Student: The target, a DUF3253 domain-containing protein, has a single tryptophan, set in a site made of helices and loops. The binder is a nanobody.

Target sequence: MTDARNKSDDEATSPAEEDPVIGYILRAVSSGKDVAPQEIAAAIAADRAKPTAPEDIWRKYMTAVRQQAIHLARQDKLLIIRKGEVADPNDFKGLYKLRKVSSD

Starting nanobody: QVQLQESGGGLVQPGGSLRLSCAASGFQSILYVMSWVRQAPGEGREWVSSIHGFGERTYYADSVKGRFTIARDNVKNTLYLLMDSLKSDDTAVYYCARSPPGLALRNASWGQGTQVTVSS

Modelled complex:
């Protein structure tokens, strides 16, 4: 199924706007459809995890996805969606999805 | 509801080309490892090719490397297999599959398959 997924683990993380999790989030929402954070965490894991990683390895990315989603939403670069409506990034609980900002 | 629908198979002479398509619905294929798998008559399923996540990595079985190209159109949510230099050994039913490892949603889905026949 999966052959080799070789990524250097010594790659330096630069300033916040170069955080690779931000890139994953923005690419994931680029179609305009709402995306669950679990799907993004799983996509990051599929890109970065070794073939021997456990099936639930995606869980380790959940905190980073949430933190960067809130960061982006506070900058008006991403929408946090709860029950079909835009949520306050500073005050929301429970299940959410992410949507790209459709303005210029 | 997760659905995969393959098309583009057919009869072709050795050395010919085909383009297979897999229309995906119910999920965004860019978020998943997508694969082509084939099954020749009387044989088990053989992995052919995969495209990972955001389209940055592609992998091929040795038997098709250099002849087949996997691609994905994210706007159409469609996976492709471009097959060149076809041989009789490529005769099989070709399936599109969503791979489970690293996925948040557990719904392994296969299409119905599309028949490729390379007649000598």
């Amino acid at each position: 199924m999966t052959d080799a997924r070789n990524k250097s683990d010594d790659e330096a993380t630069s300033p916040a706007e170069e955080d690779p999790v931000i890139g994953y989030i923005l690419r994931a929402v680029s179609s305009g459809k709402d995306v669950a954070p679990q799907e993004i965490a799983a996509a990051i894991a599929a890109d970065r995890a070794k073939p021997t990683a456990p099936e639930d390895i995606w869980r380790k990315y959940m905190t980073a996805v949430r933190q960067q989603a809130i960061h982006l939403a506070r900058q008006d670069k991403l929408l946090i969606i709860r029950k079909g409506e835009v949520a306050d990034p500073n005050d929301f609980k429970g299940l959410y999805k992410l949507r790209k900002v459709s303005s210029d | 509801q997760v659905q995969l629908q393959e098309s583009g198979g057919g009869l072709v002479q050795p050395g010919g080309s085909l383009r297979l398509s897999c229309a995906a619905s119910g999920f965004q294929s860019i978020l998943y490892v997508m694969s082509w798998v084939r099954q020749a008559p009387g044989e088990g399923r053989e992995w052919v090719s995969s495209i990972h996540g955001f389209g940055e990595r592609t992998y091929y079985a040795d038997s098709v490397k250099g002849r087949f190209t996997i691609a994905r159109d994210n706007v159409k949510n469609t996976l492709y297999l471009l097959m060149d230099s076809l041989k009789s050994d490529d005769t099989a039913v070709y399936y599109c599959a969503r791979s489970p490892p690293g996925l948040a949603l557990r719904n392994a889905s296969w299409g119905q398959g599309t028949q490729v026949t390379v007649s000598s």

How are the candidates judged?

Tutor: Each is compared with the reference, the best design so far. Structures and outcomes alike are predictions, with no binding experiment behind them. Numbering is sequential along each chain, not by an antibody scheme, and residues are the binder's unless we call them the target's.

Student: Pro101 in CDR3 has no stable target contact. Does the p.Pro101Arg variant bind more tightly than the reference?

Tutor: No, predicted binding is essentially unchanged, so the reference stays. The pose shifts and arginine meets target Gln38 and Trp58, but the cost of partly burying its charge may cancel the benefit.

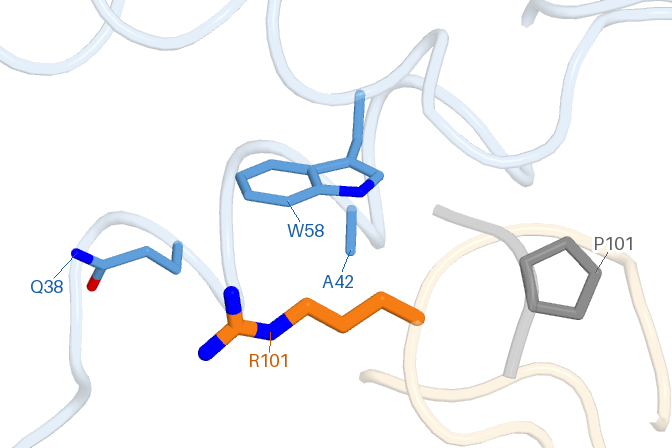
The p.Pro101Arg edit, with the old side chain gray, the new one orange, and target Gln38, Ala42 and Trp58 blue. In every panel, a dashed line is a polar contact in that particular model; the text counts only contacts that most of the models share.

Student: Glu56 in CDR2 grazes target Arg27. Which binds more tightly, p.Glu56Leu or the reference?

Tutor: The reference is predicted to. The candidate has no reliable pose; perhaps the acid offers a useful attraction to that arginine.

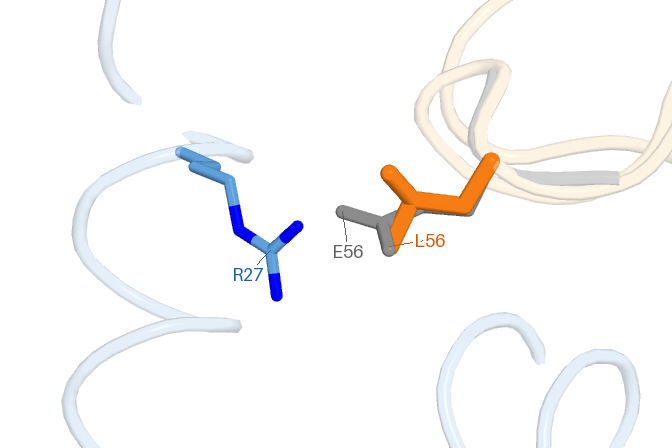
The p.Glu56Leu edit beside target Arg27.

Student: Leu31 in CDR1 rests against target Ala28 and Glu39. Is p.Leu31Tyr predicted to be an improvement?

Tutor: No, a step backward. Its placement is uncertain, but the aromatic ring may fit poorly where leucine sits.

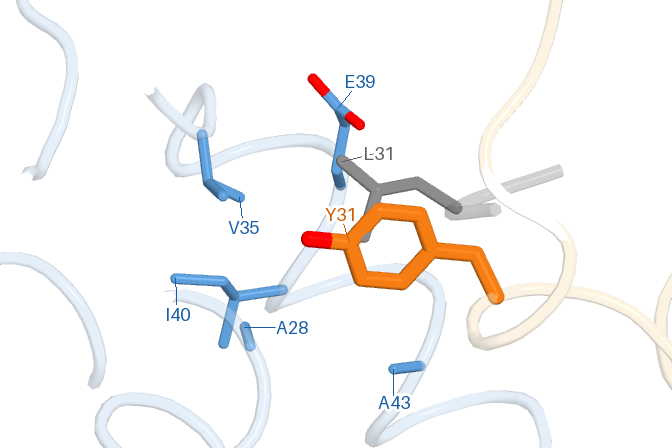
The p.Leu31Tyr edit near target Ala28, Val35 and Glu39.

Student: Ala104 in CDR3 lacks a consistent target contact. Is p.Ala104Tyr likely to strengthen binding?

Tutor: No, it is probably neutral, so alanine stays. Tyrosine hydrogen-bonds to the backbone of target Ala53 and lies against target Glu55, yet these contacts bring no evident gain.

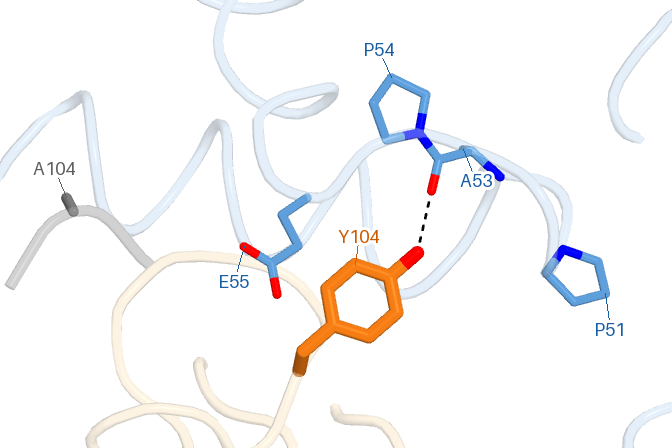
The p.Ala104Tyr edit near target Ala53 and Glu55.

Student: Assess whether p.Leu31Val, which shortens the side chain touching target Ala28 and Glu39, gains or loses affinity.

Tutor: It is likely to lose affinity. No dependable pose emerges, and valine may be too short to fill leucine's space.

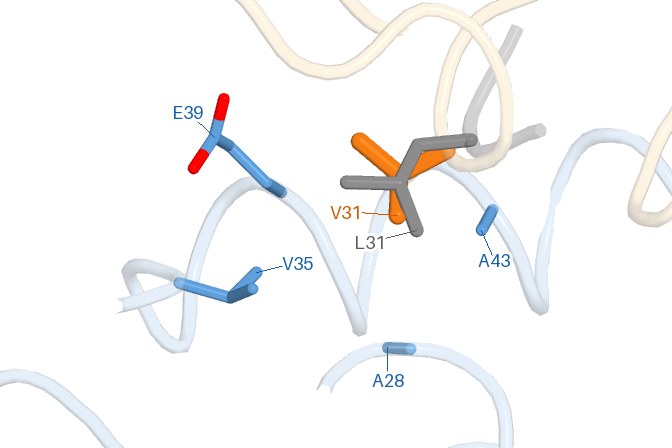
The p.Leu31Val edit near target Ala28 and Glu39.

Student: Pro100 in CDR3 makes no lasting target contact. Would p.Pro100Asn be a gain or a loss?

Tutor: A predicted gain, and this becomes the reference. Asparagine makes no lasting contact either, so contacts don't explain it. The pose shifts, possibly because removing proline's ring lets the loop settle differently.

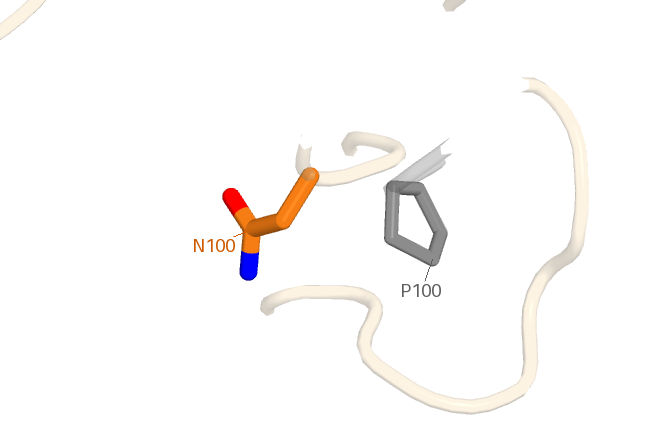
The p.Pro100Asn edit, with no target residue close enough to draw.

Student: Leu103 in CDR3 leans on target Ala46. Does p.Leu103Tyr bind more tightly than the new reference?

Tutor: No, predicted binding is weaker. Tyrosine lies against target Glu55 instead, apparently trading a nonpolar partner for a less suitable charged one.

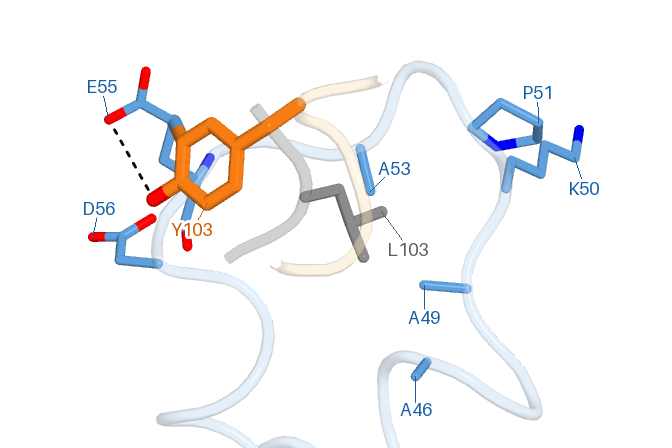
The p.Leu103Tyr edit near target Ala46 and Glu55.

Student: Val33 in CDR1 just brushes target Ala46. Compare p.Val33Ile with the reference: which binds more tightly?

Tutor: The reference, by prediction. The candidate cannot be placed with confidence; there may be no room for an extra carbon.

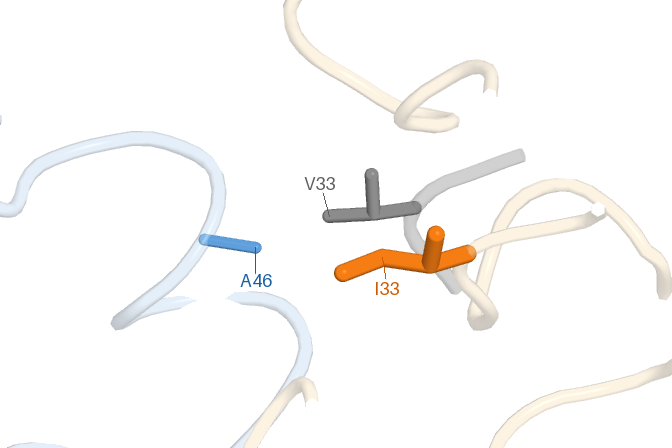
The p.Val33Ile edit beside target Ala46.

Student: In this reference, Leu31 sits against target Ala28. Is p.Leu31Met predicted to improve on it?

Tutor: No, it is a step backward, with no settled pose. Methionine is also hydrophobic, so leucine's branched shape seems to matter.

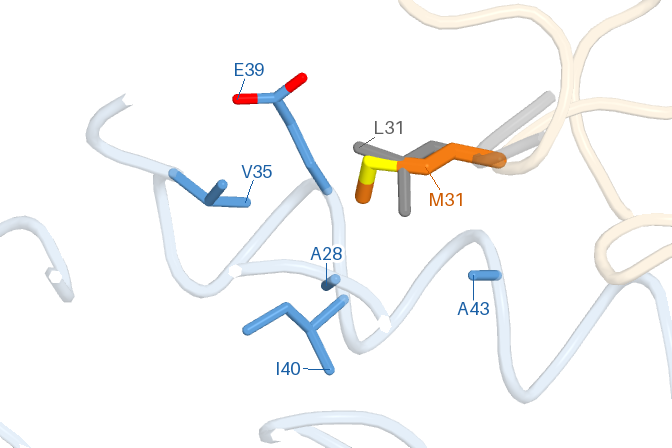
The p.Leu31Met edit near target Ala28 and Glu39.

Student: Gln28 in CDR1 hydrogen-bonds to target Ser31. Is p.Gln28Leu likely to strengthen binding?

Tutor: No, it probably weakens it. The pose is unclear, but leucine's side chain cannot form that hydrogen bond, a plausible cause.

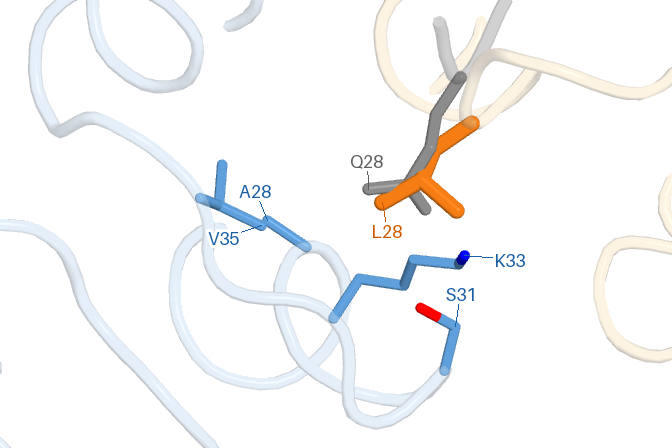
The p.Gln28Leu edit near target Ser31 and Lys33.

Student: Does p.Leu31Pro, replacing the leucine against target Ala28, gain or lose affinity?

Tutor: It is likely to lose a great deal, and no trustworthy pose appears. Proline restricts the backbone and lacks an amide hydrogen, so it may distort CDR1 besides giving up leucine's packing.

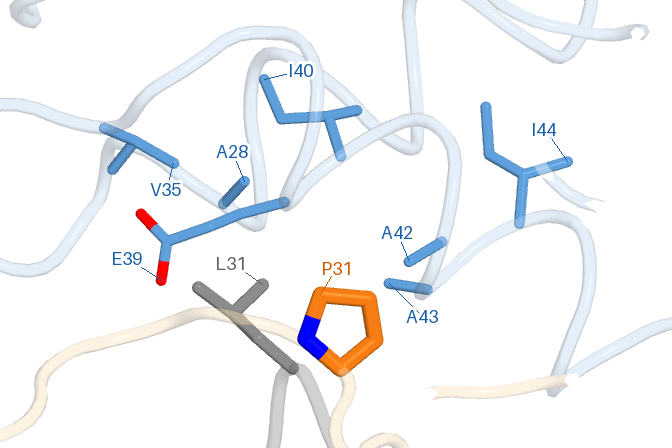
The p.Leu31Pro edit near target Ala28, Glu39 and Ala43.

Student: Tyr32 in CDR1 hydrogen-bonds to target Glu39. Would p.Tyr32Val be a gain or a loss?

Tutor: A predicted loss, with the placement left uncertain. Valine has neither the reach nor the hydroxyl for that bond, which may be why.

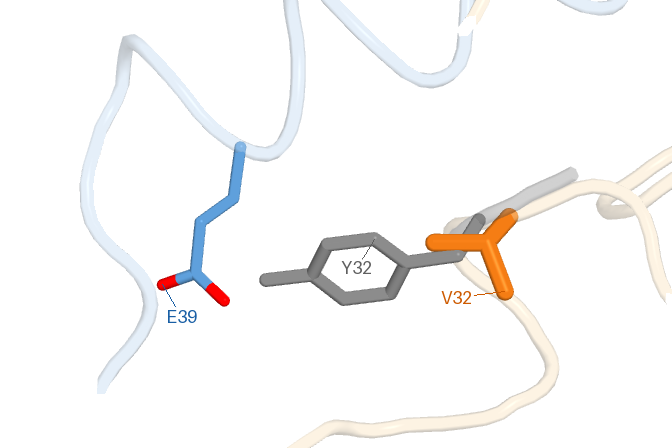
The p.Tyr32Val edit beside target Glu39.

Student: With p.Gln28Thr, a shorter polar residue replaces the glutamine bonded to target Ser31. Does it bind more tightly?

Tutor: No, modelled binding is weaker. Threonine only skims target Ala28, Ser31 and Lys33, the pose shifts, and binder Ala104 loses its contact with target Glu55. Polarity without glutamine's length appears insufficient.

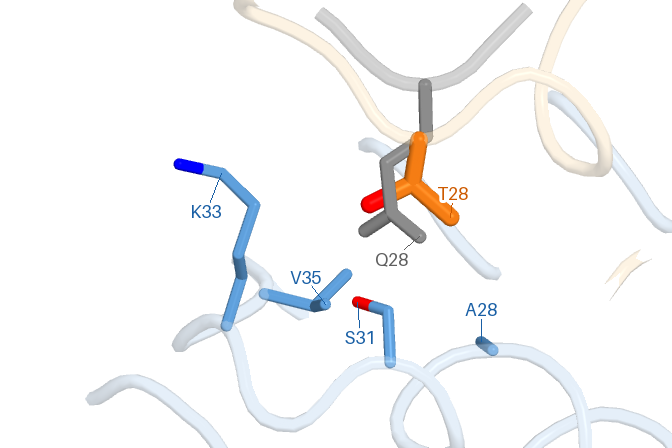
The p.Gln28Thr edit near target Ala28, Ser31 and Lys33.

Student: Pro101 now touches target Trp58. Which binds more tightly, p.Pro101Leu or the reference?

Tutor: The variant is predicted to, making p.Pro100Asn/p.Pro101Leu the reference. Leucine keeps the contact with target Trp58 and adds target Gln38 and Ala42, probably covering this patch better. It carries no charge to bury, although arginine's result comes from a different reference, so the two aren't directly comparable.

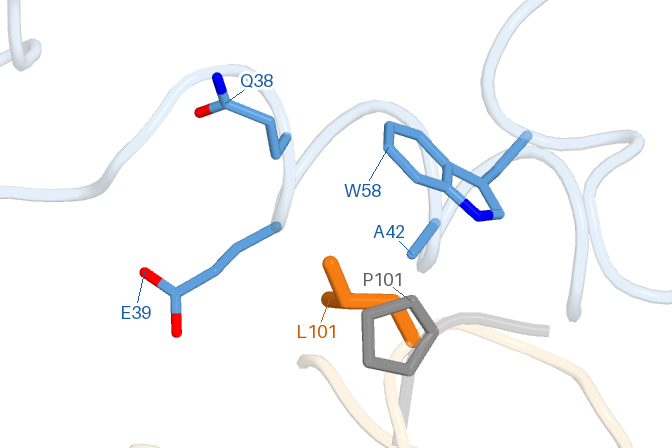
The p.Pro101Leu edit near target Gln38, Ala42 and Trp58.

Student: Arg57 in CDR2 hydrogen-bonds to the backbone of target Asp47. Is p.Arg57Lys predicted to be an improvement?

Tutor: No, roughly equal, so arginine stays. Lysine makes the same bond, suggesting that either long, positively charged donor serves.

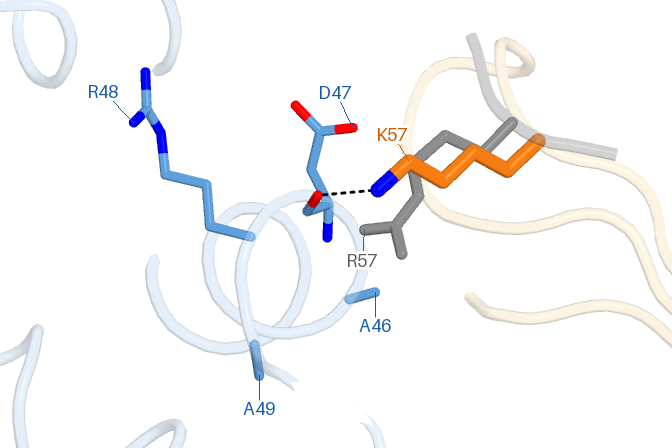
The p.Arg57Lys edit near target Ala46, Asp47 and Ala49.

Student: Leu31 currently contacts target Ala28 and Glu39. Is p.Leu31Ile likely to strengthen binding?

Tutor: No, it probably weakens it. Isoleucine keeps target Glu39 but meets target Val35 in place of Ala28. The two side chains are isomers, so the branch position seems important, consistent with the other losses here.

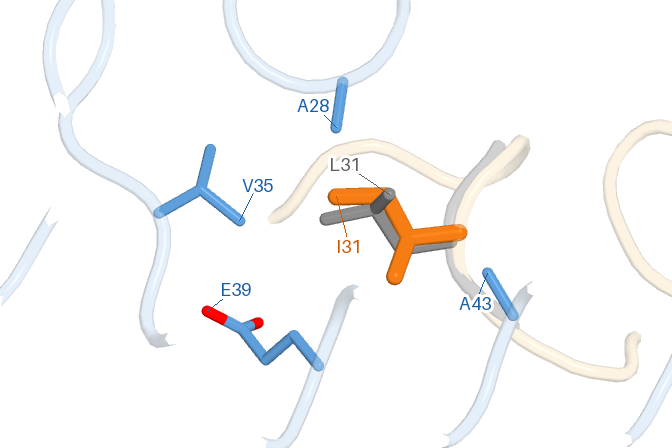
The p.Leu31Ile edit near target Ala28, Val35 and Glu39.

Student: Phe54 in CDR2 nestles among target Tyr24, Arg27, Ala28 and Ala43, and its backbone hydrogen-bonds to that arginine. Assess whether p.Phe54Leu gains or loses affinity.

Tutor: It is likely to lose affinity. All those contacts persist, while binder Leu31 gains target Val35 and binder Leu103 gains target Ile57, so the contacts don't account for the loss. Perhaps a broad ring fills the space better.

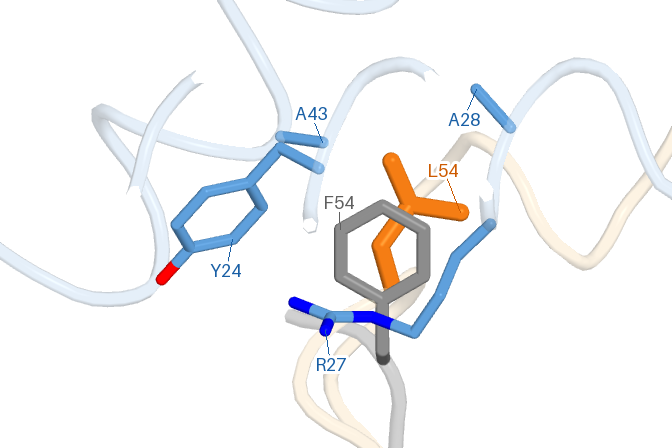
The p.Phe54Leu edit among target Tyr24, Arg27, Ala28 and Ala43.

Student: Ala104 now lies against target Glu55. Would p.Ala104Gly be a gain or a loss?

Tutor: A predicted gain, and the edit joins the reference. Glycine hardly reaches target Glu55, and binder Arg106 loses its salt bridge to that residue, but binder Arg57 gains a hydrogen bond to the backbone of target Ala46. A more flexible CDR3 may let CDR2 seat better.

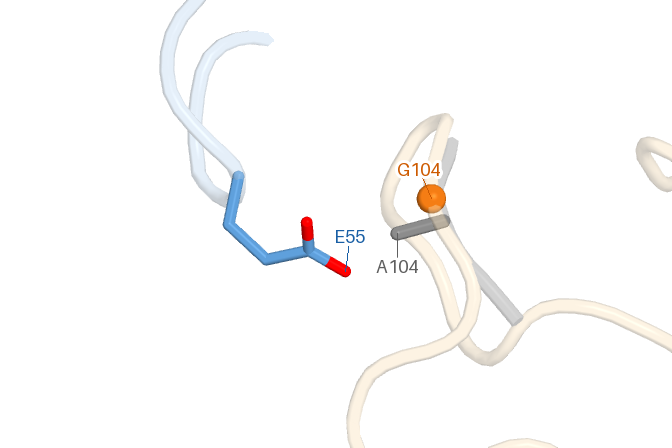
The p.Ala104Gly edit beside target Glu55.

Student: Tyr32 both presses against target Glu39 and hydrogen-bonds to it. Does p.Tyr32Phe bind more tightly than the reference?

Tutor: No, predicted binding is weaker. The ring still touches target Glu39, but the hydrogen bond is gone. Together with the valine result, this suggests the hydroxyl matters.

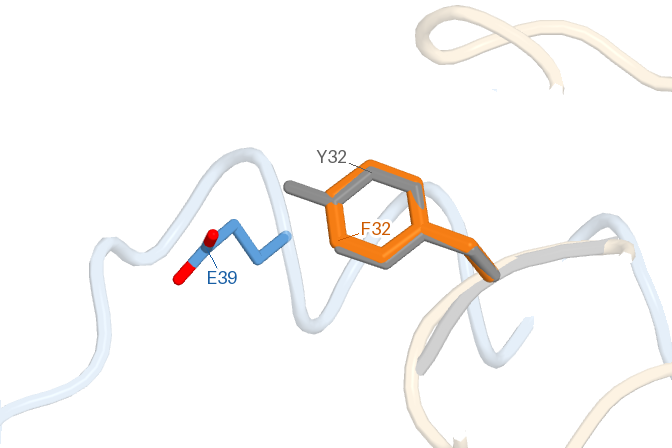
The p.Tyr32Phe edit beside target Glu39.

Student: Which design is best overall?

Tutor: The p.Pro100Asn/p.Pro101Leu/p.Ala104Gly variant. It is predicted to be far better than the start, with moderate confidence in its modelled interface.

Its sequence: QVQLQESGGGLVQPGGSLRLSCAASGFQSILYVMSWVRQAPGEGREWVSSIHGFGERTYYADSVKGRFTIARDNVKNTLYLLMDSLKSDDTAVYYCARSNLGLGLRNASWGQGTQVTVSS

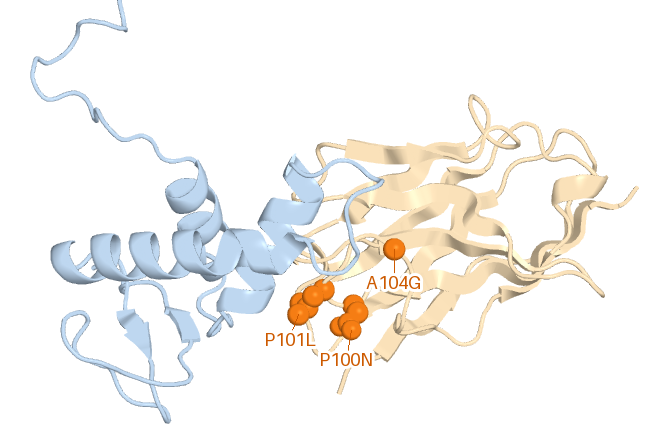
The whole final complex, with the target pale blue, the binder pale orange, and the side chains that differ from the start as orange spheres.

Student: So what does this target want from a binder?

Tutor: In CDR1, the predictions favor Gln28, long and polar enough to bond with target Ser31, Leu31 fitted against target Ala28 and Glu39, and Tyr32 offering its hydroxyl to that glutamate.

In CDR2, they favor aromatic Phe54 against target Tyr24, Arg27 and Ala43, and a long basic donor at 57, where arginine bonds to the backbone of target Ala46, Asp47 and Ala49. Binder His52 and Tyr59 contact target Ala46 and Pro51 respectively, though no candidate tests them.

In CDR3, they favor leucine at 101 against target Gln38, Ala42 and Trp58, and leucine at 103 against target Ala46. Binder Asn100 and Gly104 seem to help through loop shape.

The predictions argue against replacing Leu31, especially with proline, enlarging Val33 or Leu103, swapping Phe54 or Glu56 for leucine, and removing CDR1's hydrogen bonds to the target.